# A minibinder for the N-terminal strands of a bacterial acyltransferase

The surface covered by this binder is the N-terminal stretch of a bacterial acyltransferase: short strands and their flanking loops, with exposed backbone and a mix of hydrophobic and charged side chains.

Target sequence: MHRVYLDTEGADGFIEIGERVYIGTACLLHGHKGLVIGADSLLAQNITITPYSHIFEDPDKPIIAQGGHTRMVTIGRDCYLGMSVTVLYSADIGDGAVIGSGAVVVKPVPPYSVAVGVPAKVIRSRGRQVGGPASREG

Starting binder, 82 residues: MLLSLTLRPDPEAGTSHLRFGPGGDPNVLYASFDRNEDNLKRIYRVRIDGEPYVVEVTARRNPGTDPPRITAEIYPEDEEER

Predicted structure:
């Protein structure tokens, strides 16, 4: 059974999925402050995108009573997210980025970067050598 | 599955309604529904990028000031034949 779950909450919630986006089974996509997925992106199966995290810094209060953070999350165009990737509220995925299977993305991933691991770290650029003769700063 | 769609507030039907439609053309509307209805469940058969899908929408309205939670399950129409 191939199922994808979209979930929104709150007055600012929305989800917008661009053209030619492939989404694998069992993905859970939250848009509590908005979720945008750019065109041509490929999300493998079992991916969770959650823009919400509870606050837990006061040990004298129950966590559910401390509130949380939520924000809009953007997945760029032509991205590849491997199987079982988790994207937290604190992270946007830049255009053309590649996220290795099983990674937990806790901070923004620059465009055309390859990031892996828990927490995800950029390990290289996608295919192009940085600083080549034809590069332009800017 | 190949999936292109939007789920957003519908300002023309009042702030309590959600507009559901294709992602590539925001002016084409599959449905507008009141997100504050108790136990709302709707089943839509739609084409997204030319492919047939089933969308099951559930809204759970919290009493008081809380906006409703909207969940959508989306799957290819041909999976009902298995």
């Amino acid at each position: 059974m191939h199922r994808v779950y979209l979930d929104t909450e709150g007055a600012d919630g929305f989800i917008e999925i661009g053209e030619r986006v492939y989404i694998g089974t069992a993905c859970l996509l939250h848009g509590h402050k908005g979720l945008v997925i750019g065109a041509d992106s490929l999300l493998a199966q079992n991916i969770t995108i959650t823009p919400y995290s509870h606050i837990f810094e006061d040990p004298d209060k129950p966590i559910i009573a401390q509130g949380g953070h939520t924000r809009m999350v953007t997945i760029g165009r032509d991205c590849y997210l491997g199987m079982s990737v988790t994207v937290l509220y604190s992270a946007d995925i830049g255009d053309g980025a590649v996220i290795g299977s099983g990674a937990v993305v806790v901070k923004p991933v620059p465009p055309y970067s390859v990031a892996v691991g828990v927490p995800a770290k950029v390990i290289r650029s996608r295919g192009r050598q940085v600083g080549g003769p034809a590069s332009r700063e800017g | 599955m190949l999936l292109s769609l939007t789920l957003r507030p519908d300002p023309e039907a009042g702030t309590s309604h959600l507009r559901f439609g294709p992602g590539g053309d925001p002016n084409v509307l599959y449905a507008s529904f009141d997100r504050n209805e108790d136990n709302l469940k709707r089943i839509y058969r739609v084409r997204i990028d030319g492919e047939p899908y089933v969308v099951e929408v559930t809204a759970r309205r919290n009493p008081g000031t809380d906006p409703p939670r909207i969940t959508a399950e989306i799957y290819p129409e041909d999976e009902e034949e298995r």

The binder's first strand forms backbone hydrogen bonds with target Ile15, Ile17 and Val21, while its sixth strand pairs with target Val4, Leu6 and Thr8. All structures and binding outcomes here are computational estimates, and none has been measured. Every substitution is in the binder, and each variant is built on and compared with the parent sequence, the best design up to that point.

## The paired strands and the tail

The first variant is L5F+E73A. Binder Leu5 rests against target Leu6 and bonds to the backbone of Ile17, while binder Glu73 forms a salt bridge with target Arg3 and lies against Tyr5. Predicted affinity declines. The variant has no reliable placement on the target, so its contacts are unknown. A ring may crowd the space near target Leu6, and alanine cannot pair with a charge.

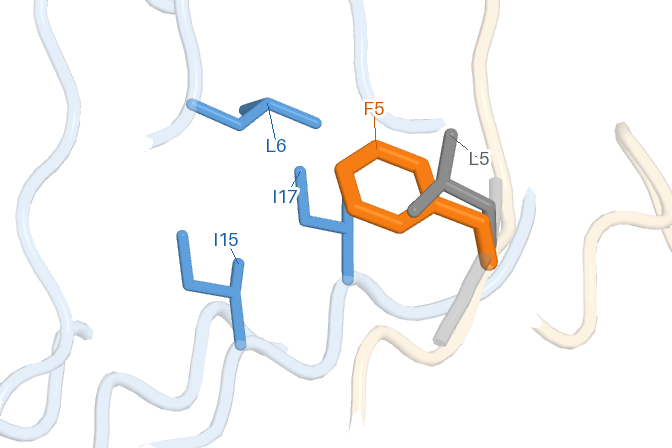
L5F beside target Leu6, Ile15 and Ile17, with the old side chain in gray, the new one in orange and target residues in blue. These views use one predicted model apiece and draw its polar contacts as dashes; some don't hold up in repeat predictions, and the text doesn't count them.

A72N+E73K changes binder Ala72, which touches target Leu6 and bonds to its backbone, along with Glu73, the partner of target Arg3. With this pair included, the binder is expected to fall far short of the parent sequence. No dependable complex emerges. Plausibly, a polar amide suits the leucine surface poorly, and lysine repels the arginine that glutamate attracts.

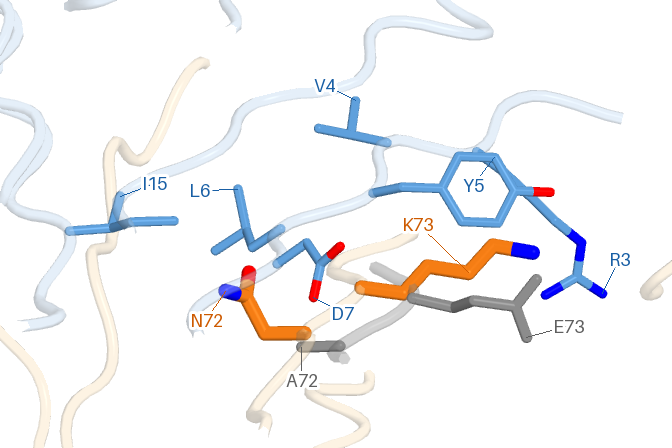
A72N+E73K laid onto the earlier design's pose, with target Arg3, Tyr5, Leu6 and their neighbors.

In Y75L+R82M, binder Tyr75 starts out against target Arg3, and the terminal Arg82 has no lasting contact. Predicted affinity after the change is reduced, and the binding mode becomes uncertain. An aromatic ring offers arginine a flat face that leucine lacks, which may account for the loss, although R82M could contribute.

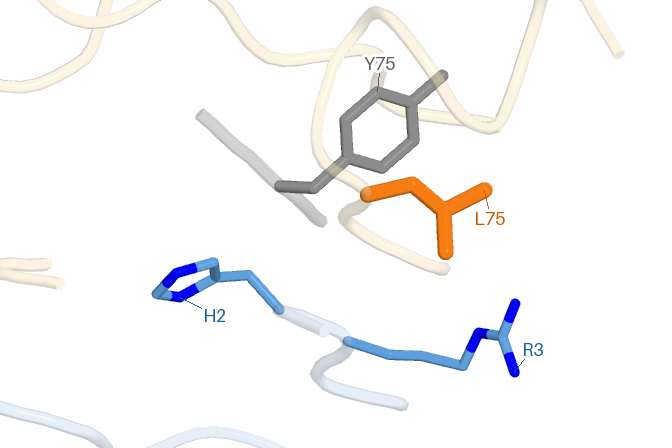
Y75L near target His2 and Arg3.

## The binder's second strand

A13E+S16A replaces binder Ala13 and Ser16, neither of which consistently touches the target. The pair makes for a better predicted binder and is carried forward. The new residues also stay clear of the target, though binder Pro22 now meets target Glu19. The effect is probably indirect, and the contacts do not show which substitution matters.

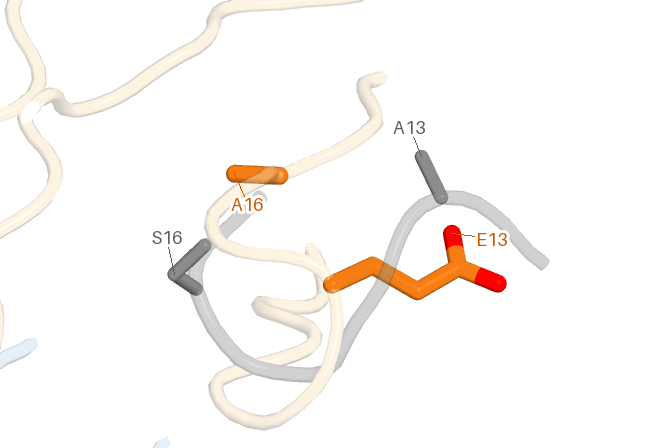
A13E+S16A with the old binder laid onto the new pose and no target residue close enough to draw.

## Side chains along the first and sixth strands

E73R+I74F alters binder Glu73, which faces target Arg3 and Tyr5, and Ile74, which bonds to the backbone of target Val4. For this variant, computed affinity drops sharply. Binder Phe74 keeps the backbone bond and reaches target Leu6. Binder Arg73 still lies against target Tyr5 but puts a positive charge beside Arg3, and trading attraction for repulsion is a likely cost.

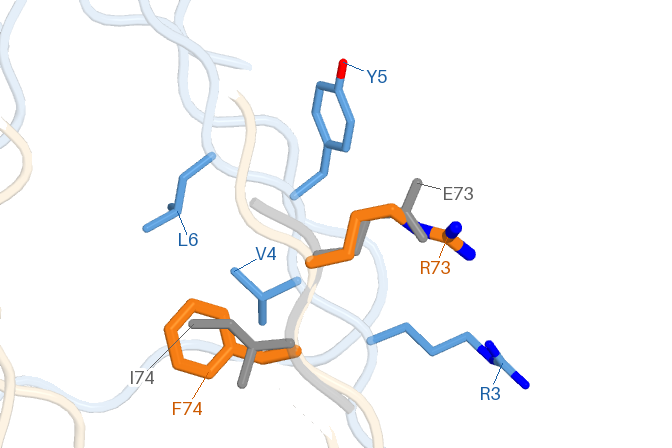
E73R+I74F with target Arg3, Val4, Tyr5 and Leu6.

L3V+R8F changes both ends of the first strand. Binder Leu3 touches target Ile23 and bonds to the backbone of Val21; binder Arg8 leans on target Phe14 and forms a salt bridge with Glu16. This binder is predicted to do far worse than the parent sequence, and it finds no convincing position on the target. Valine may fit the hydrophobic patch less well, and phenylalanine gives up the charge pair.

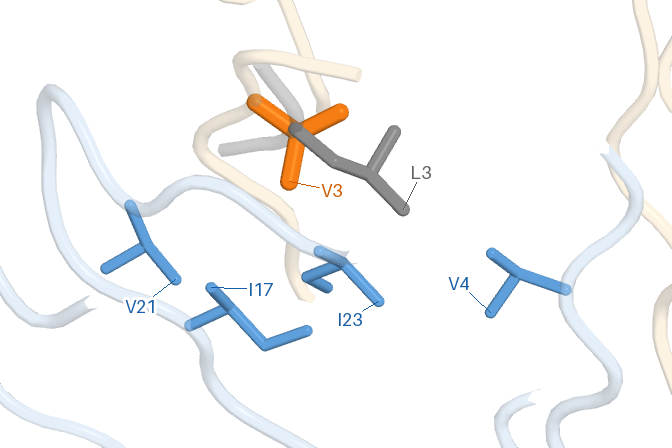
L3V among target Val4, Ile17, Val21 and Ile23.

R47E+I70A combines binder Arg47, which has no stable contact, with Ile70, whose backbone bonds to target Thr8. Modelled affinity is lower. Binder Ala70 retains the backbone pairing and even adds a hydrogen bond to that threonine, while Glu47 stays off the target. Elsewhere, binder Pro76 leaves target His2. The smaller side chain may support the strand less well, but the charge reversal cannot be excluded.

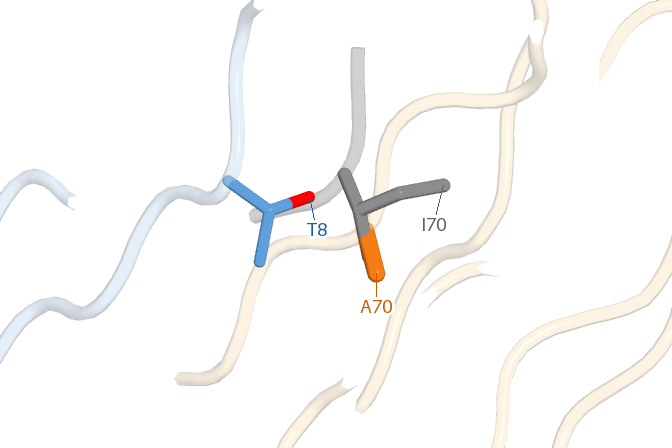
I70A next to target Thr8.

L2P+A72V replaces binder Leu2, which lies across target Arg20 and Tyr22, and Ala72, opposite target Leu6. The result is a much worse binder in the prediction. Binder Val72 keeps the alanine's contacts, whereas Pro2 only grazes target Val21. Proline is the likelier cause, since it gives up the leucine's packing and fits poorly in a strand.

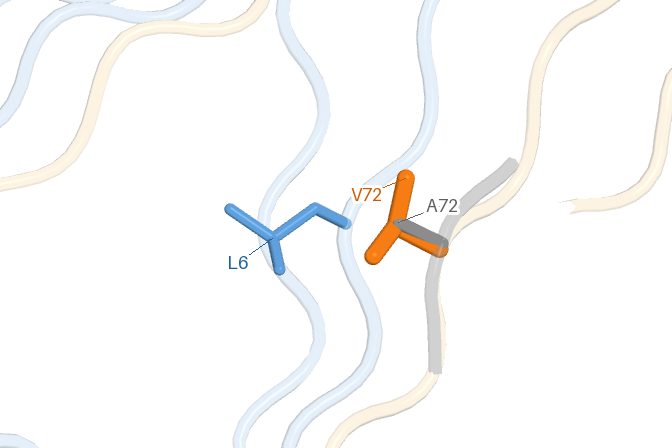
A72V against target Leu6.

L3H+L5A removes binder Leu3, which contacts target Ile23, and Leu5, which now contacts target Leu6 and Ile17. Predicted affinity falls steeply. Backbone pairing survives at both positions, but binder His3 no longer touches target Ile23 and binder Ala5 misses target Leu6. Binder Leu2 also comes away from target Arg20 and Tyr22. Backbone bonds seem insufficient without hydrophobic side chains filling in around them.

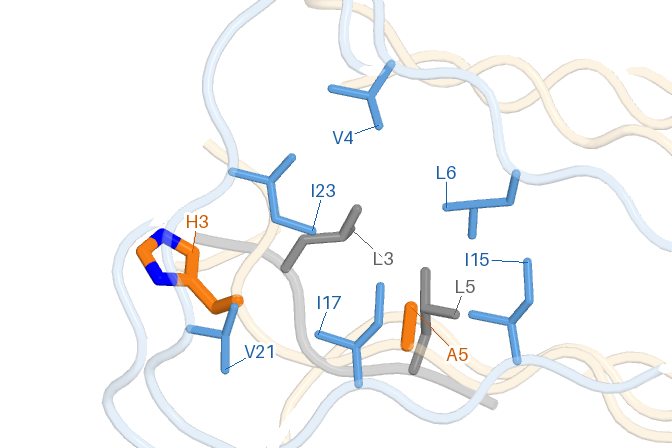
L3H+L5A with target Leu6, Ile17, Val21, Ile23 and nearby residues.

L3F+E73D enlarges binder Leu3, beside target Ile23, and shortens Glu73, beside target Arg3 and Tyr5. With both present, the binder is expected to trail the parent sequence badly. Binder Phe3 touches target Ile17 and Ile23, and binder Asp73 keeps the salt bridge but loses target Tyr5. Hydrophobicity and charge are both preserved, which suggests that shape or reach matters at one or both sites.

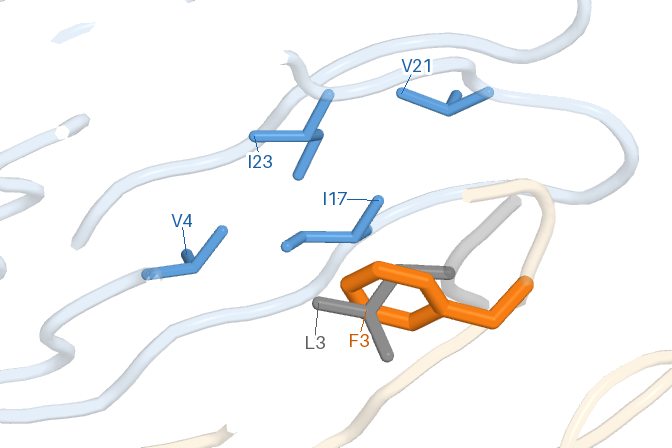
L3F among target Val4, Ile17, Val21 and Ile23.

I70L+A72V changes binder Ile70 and Ala72, which pair with the backbone of target Thr8 and Leu6, respectively. Computed affinity improves, and this variant becomes the parent sequence. Binder Leu70 adds a backbone hydrogen bond to target Thr8, and binder Val72 remains against target Leu6. Across the interface, binder Leu5 gains target Ile15 and binder Pro9 gains target Phe14. Valine favors strands and offers more hydrophobic surface than alanine, so it may help, though the credit belongs to the pair. Its presence here also strengthens the case against L2P.

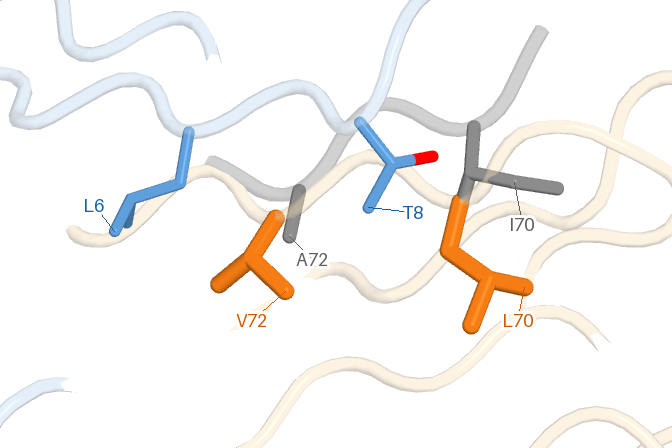
I70L+A72V opposite target Leu6 and Thr8.

L5M+R8L acts on binder Leu5, nestled among target Leu6, Ile15 and Ile17, and on Arg8, salt-bridged to target Glu16. These substitutions make for a far weaker predicted binder. Binder Met5 loses target Ile15, and binder Leu8 merely brushes target Phe14. The missing charge pair and a poorer fit for the unbranched methionine could both contribute.

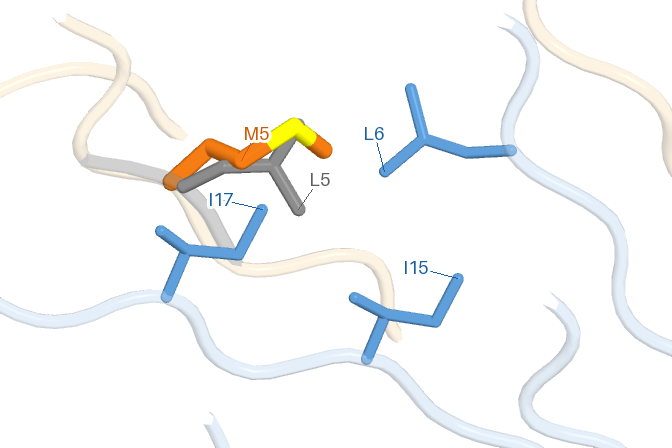
L5M with target Leu6, Ile15 and Ile17.

L70A+T71I replaces binder Leu70, bonded to target Thr8, and Thr71, which sits against target Tyr5 and Asp7. Affinity is predicted to decline greatly. The new residues keep the same contacts, so these explain little, although binder Pro9 slips off target Gly13 and Phe14. Alanine may again leave the strand undersupported, and isoleucine has no hydroxyl to offer the target's aspartate.

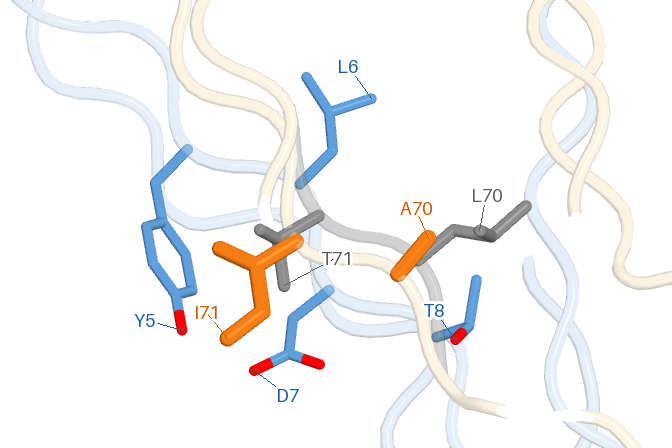
L70A+T71I along target Tyr5, Leu6, Asp7 and Thr8.

S4Y+E73F puts rings in place of binder Ser4, which touches target Glu19, and Glu73, the partner of target Arg3. The binder carrying them is computed to lag far behind the parent sequence. Binder Tyr4 touches target Gly18 and Glu19, and binder Phe73 covers target Arg3 and Tyr5 without a salt bridge. Aromatic packing apparently cannot replace the charge pair, though the bulk of tyrosine may also hurt.

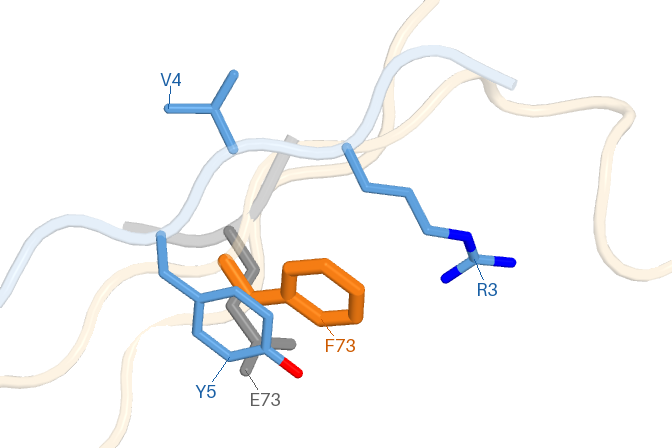
E73F beside target Arg3, Val4 and Tyr5.

## Loops, tail and neighboring strand positions

D66S+E80Y involves binder Asp66, in marginal contact with target Ala11, and Glu80, which has no persistent partner. Expected affinity is reduced. Neither new residue holds a contact, but binder Glu73 loses its salt bridge to target Arg3 and binder Glu79 loses interactions with target His2. Changing the tail may unsettle this end of the interface, though the cause is not isolated.

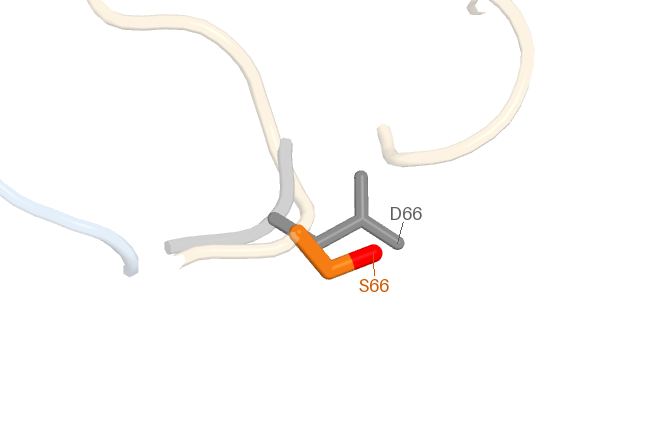
D66S, with no target residue near enough to be drawn.

L5R+E80G changes binder Leu5, in the cluster with target Leu6, Ile15 and Ile17, and the noncontacting Glu80. Against the target, this makes for a much poorer predicted binder, with no trustworthy docked structure. Burying a charge among hydrophobic side chains is costly and is the most plausible explanation.

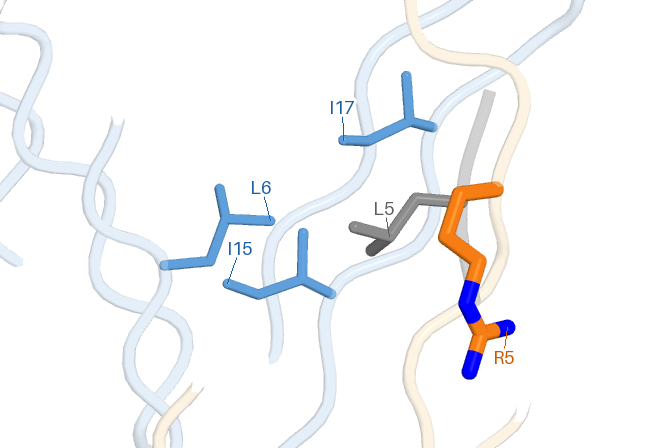
L5R facing target Leu6, Ile15 and Ile17.

V72A+R82K restores alanine at binder Val72, opposite target Leu6, and alters Arg82, which has no regular contact. Modelled affinity drops by a wide margin. Binder Ala72 still touches target Leu6, but binder Leu5 and Leu7 both lose target Ile15. Since R82K is conservative and makes no contact, valine probably helps hold the hydrophobic cluster together.

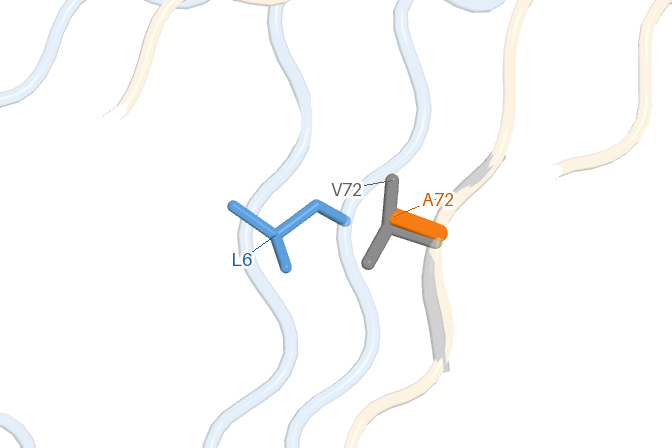
V72A next to target Leu6.

L3M+P9L replaces binder Leu3, against target Ile23, and Pro9, which nestles by target Thr8, Gly13 and Phe14. With these included, the binder is predicted to underperform the parent sequence severely. Binder Met3 reaches target Ile17 and Ile23, while binder Leu9 only skims target Gly10 and Gly13. Proline's compact ring may suit this loop better, although methionine could share responsibility.

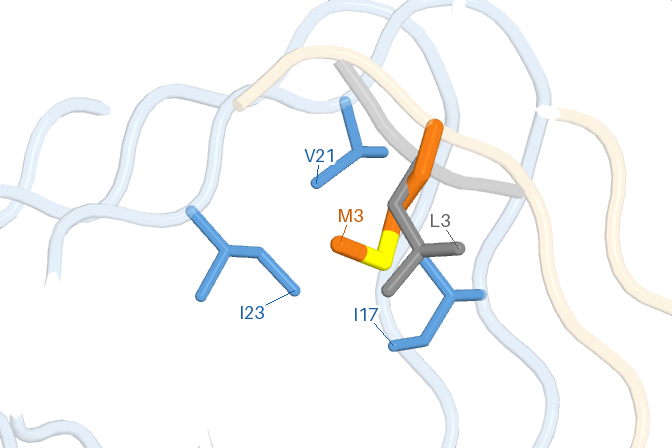
L3M with target Ile17, Val21 and Ile23.

L2I+G64P changes binder Leu2, lying on target Arg20 and Tyr22, and Gly64, a loop residue without steady contact. Predicted affinity is improved, and both substitutions are kept. Binder Ile2 preserves the leucine's contacts, and although Pro64 stays off the target, nearby Asp66 settles against target Ala11. Isoleucine may favor the strand and proline may stiffen the loop, but their effects cannot be separated.

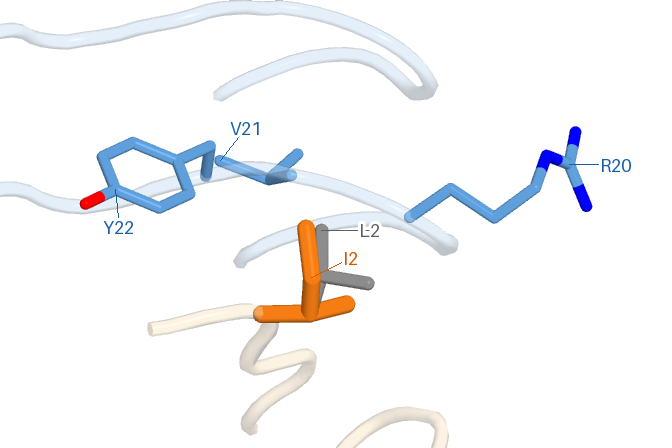
L2I beside target Arg20, Val21 and Tyr22.

## What the target favors

The best design carries L2I+A13E+S16A+G64P+I70L+A72V. It is predicted to bind far better than the starting binder, with a confidently modelled interface.

Final sequence: MILSLTLRPDPEEGTAHLRFGPGGDPNVLYASFDRNEDNLKRIYRVRIDGEPYVVEVTARRNPPTDPPRLTVEIYPEDEEER

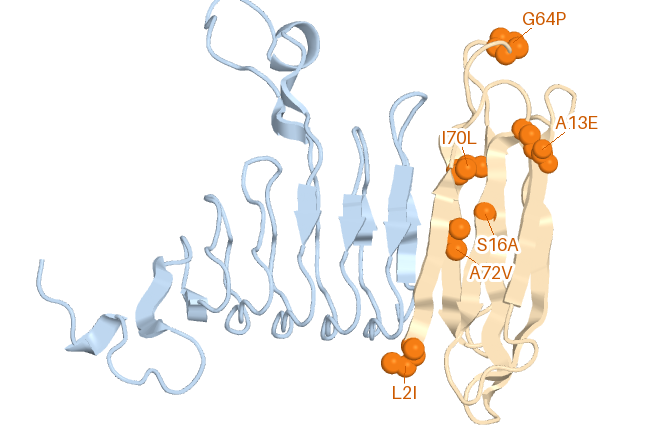
The final complex, with the target in pale blue, the binder in pale orange and side chains that differ from the start as orange spheres.

The predictions favor a binder that pairs its backbone with both target strands and fills in around them with medium-sized, branched hydrophobic side chains. Binder Leu5, Leu7 and Val72 cover the patch formed by target Leu6, Ile15 and Ile17. Binder Leu3 meets target Ile23, and binder Ile2 lies across target Arg20 and Tyr22. Leucine at binder position 70 and proline at position 9 accompany the best results.

Around this core, the predictions favor complementary charges: binder Glu73 for target Arg3, binder Arg8 for target Glu16, and binder Arg69 for target Asp7 and Glu9. Binder Thr71 offers a hydrogen bond to target Asp7, binder Tyr75 flanks target Arg3, and binder Glu79 holds target His2.

Every variant that replaces binder Leu3, Leu5, Arg8 or Glu73 is predicted to bind worse, even when the replacement is chemically similar. The models also argue against proline at binder position 2, alanine at 70 or 72, charged or polar groups in the hydrophobic cluster, and positive charge beside target Arg3. Because all substitutions come in pairs, these preferences are firmest where several variants agree.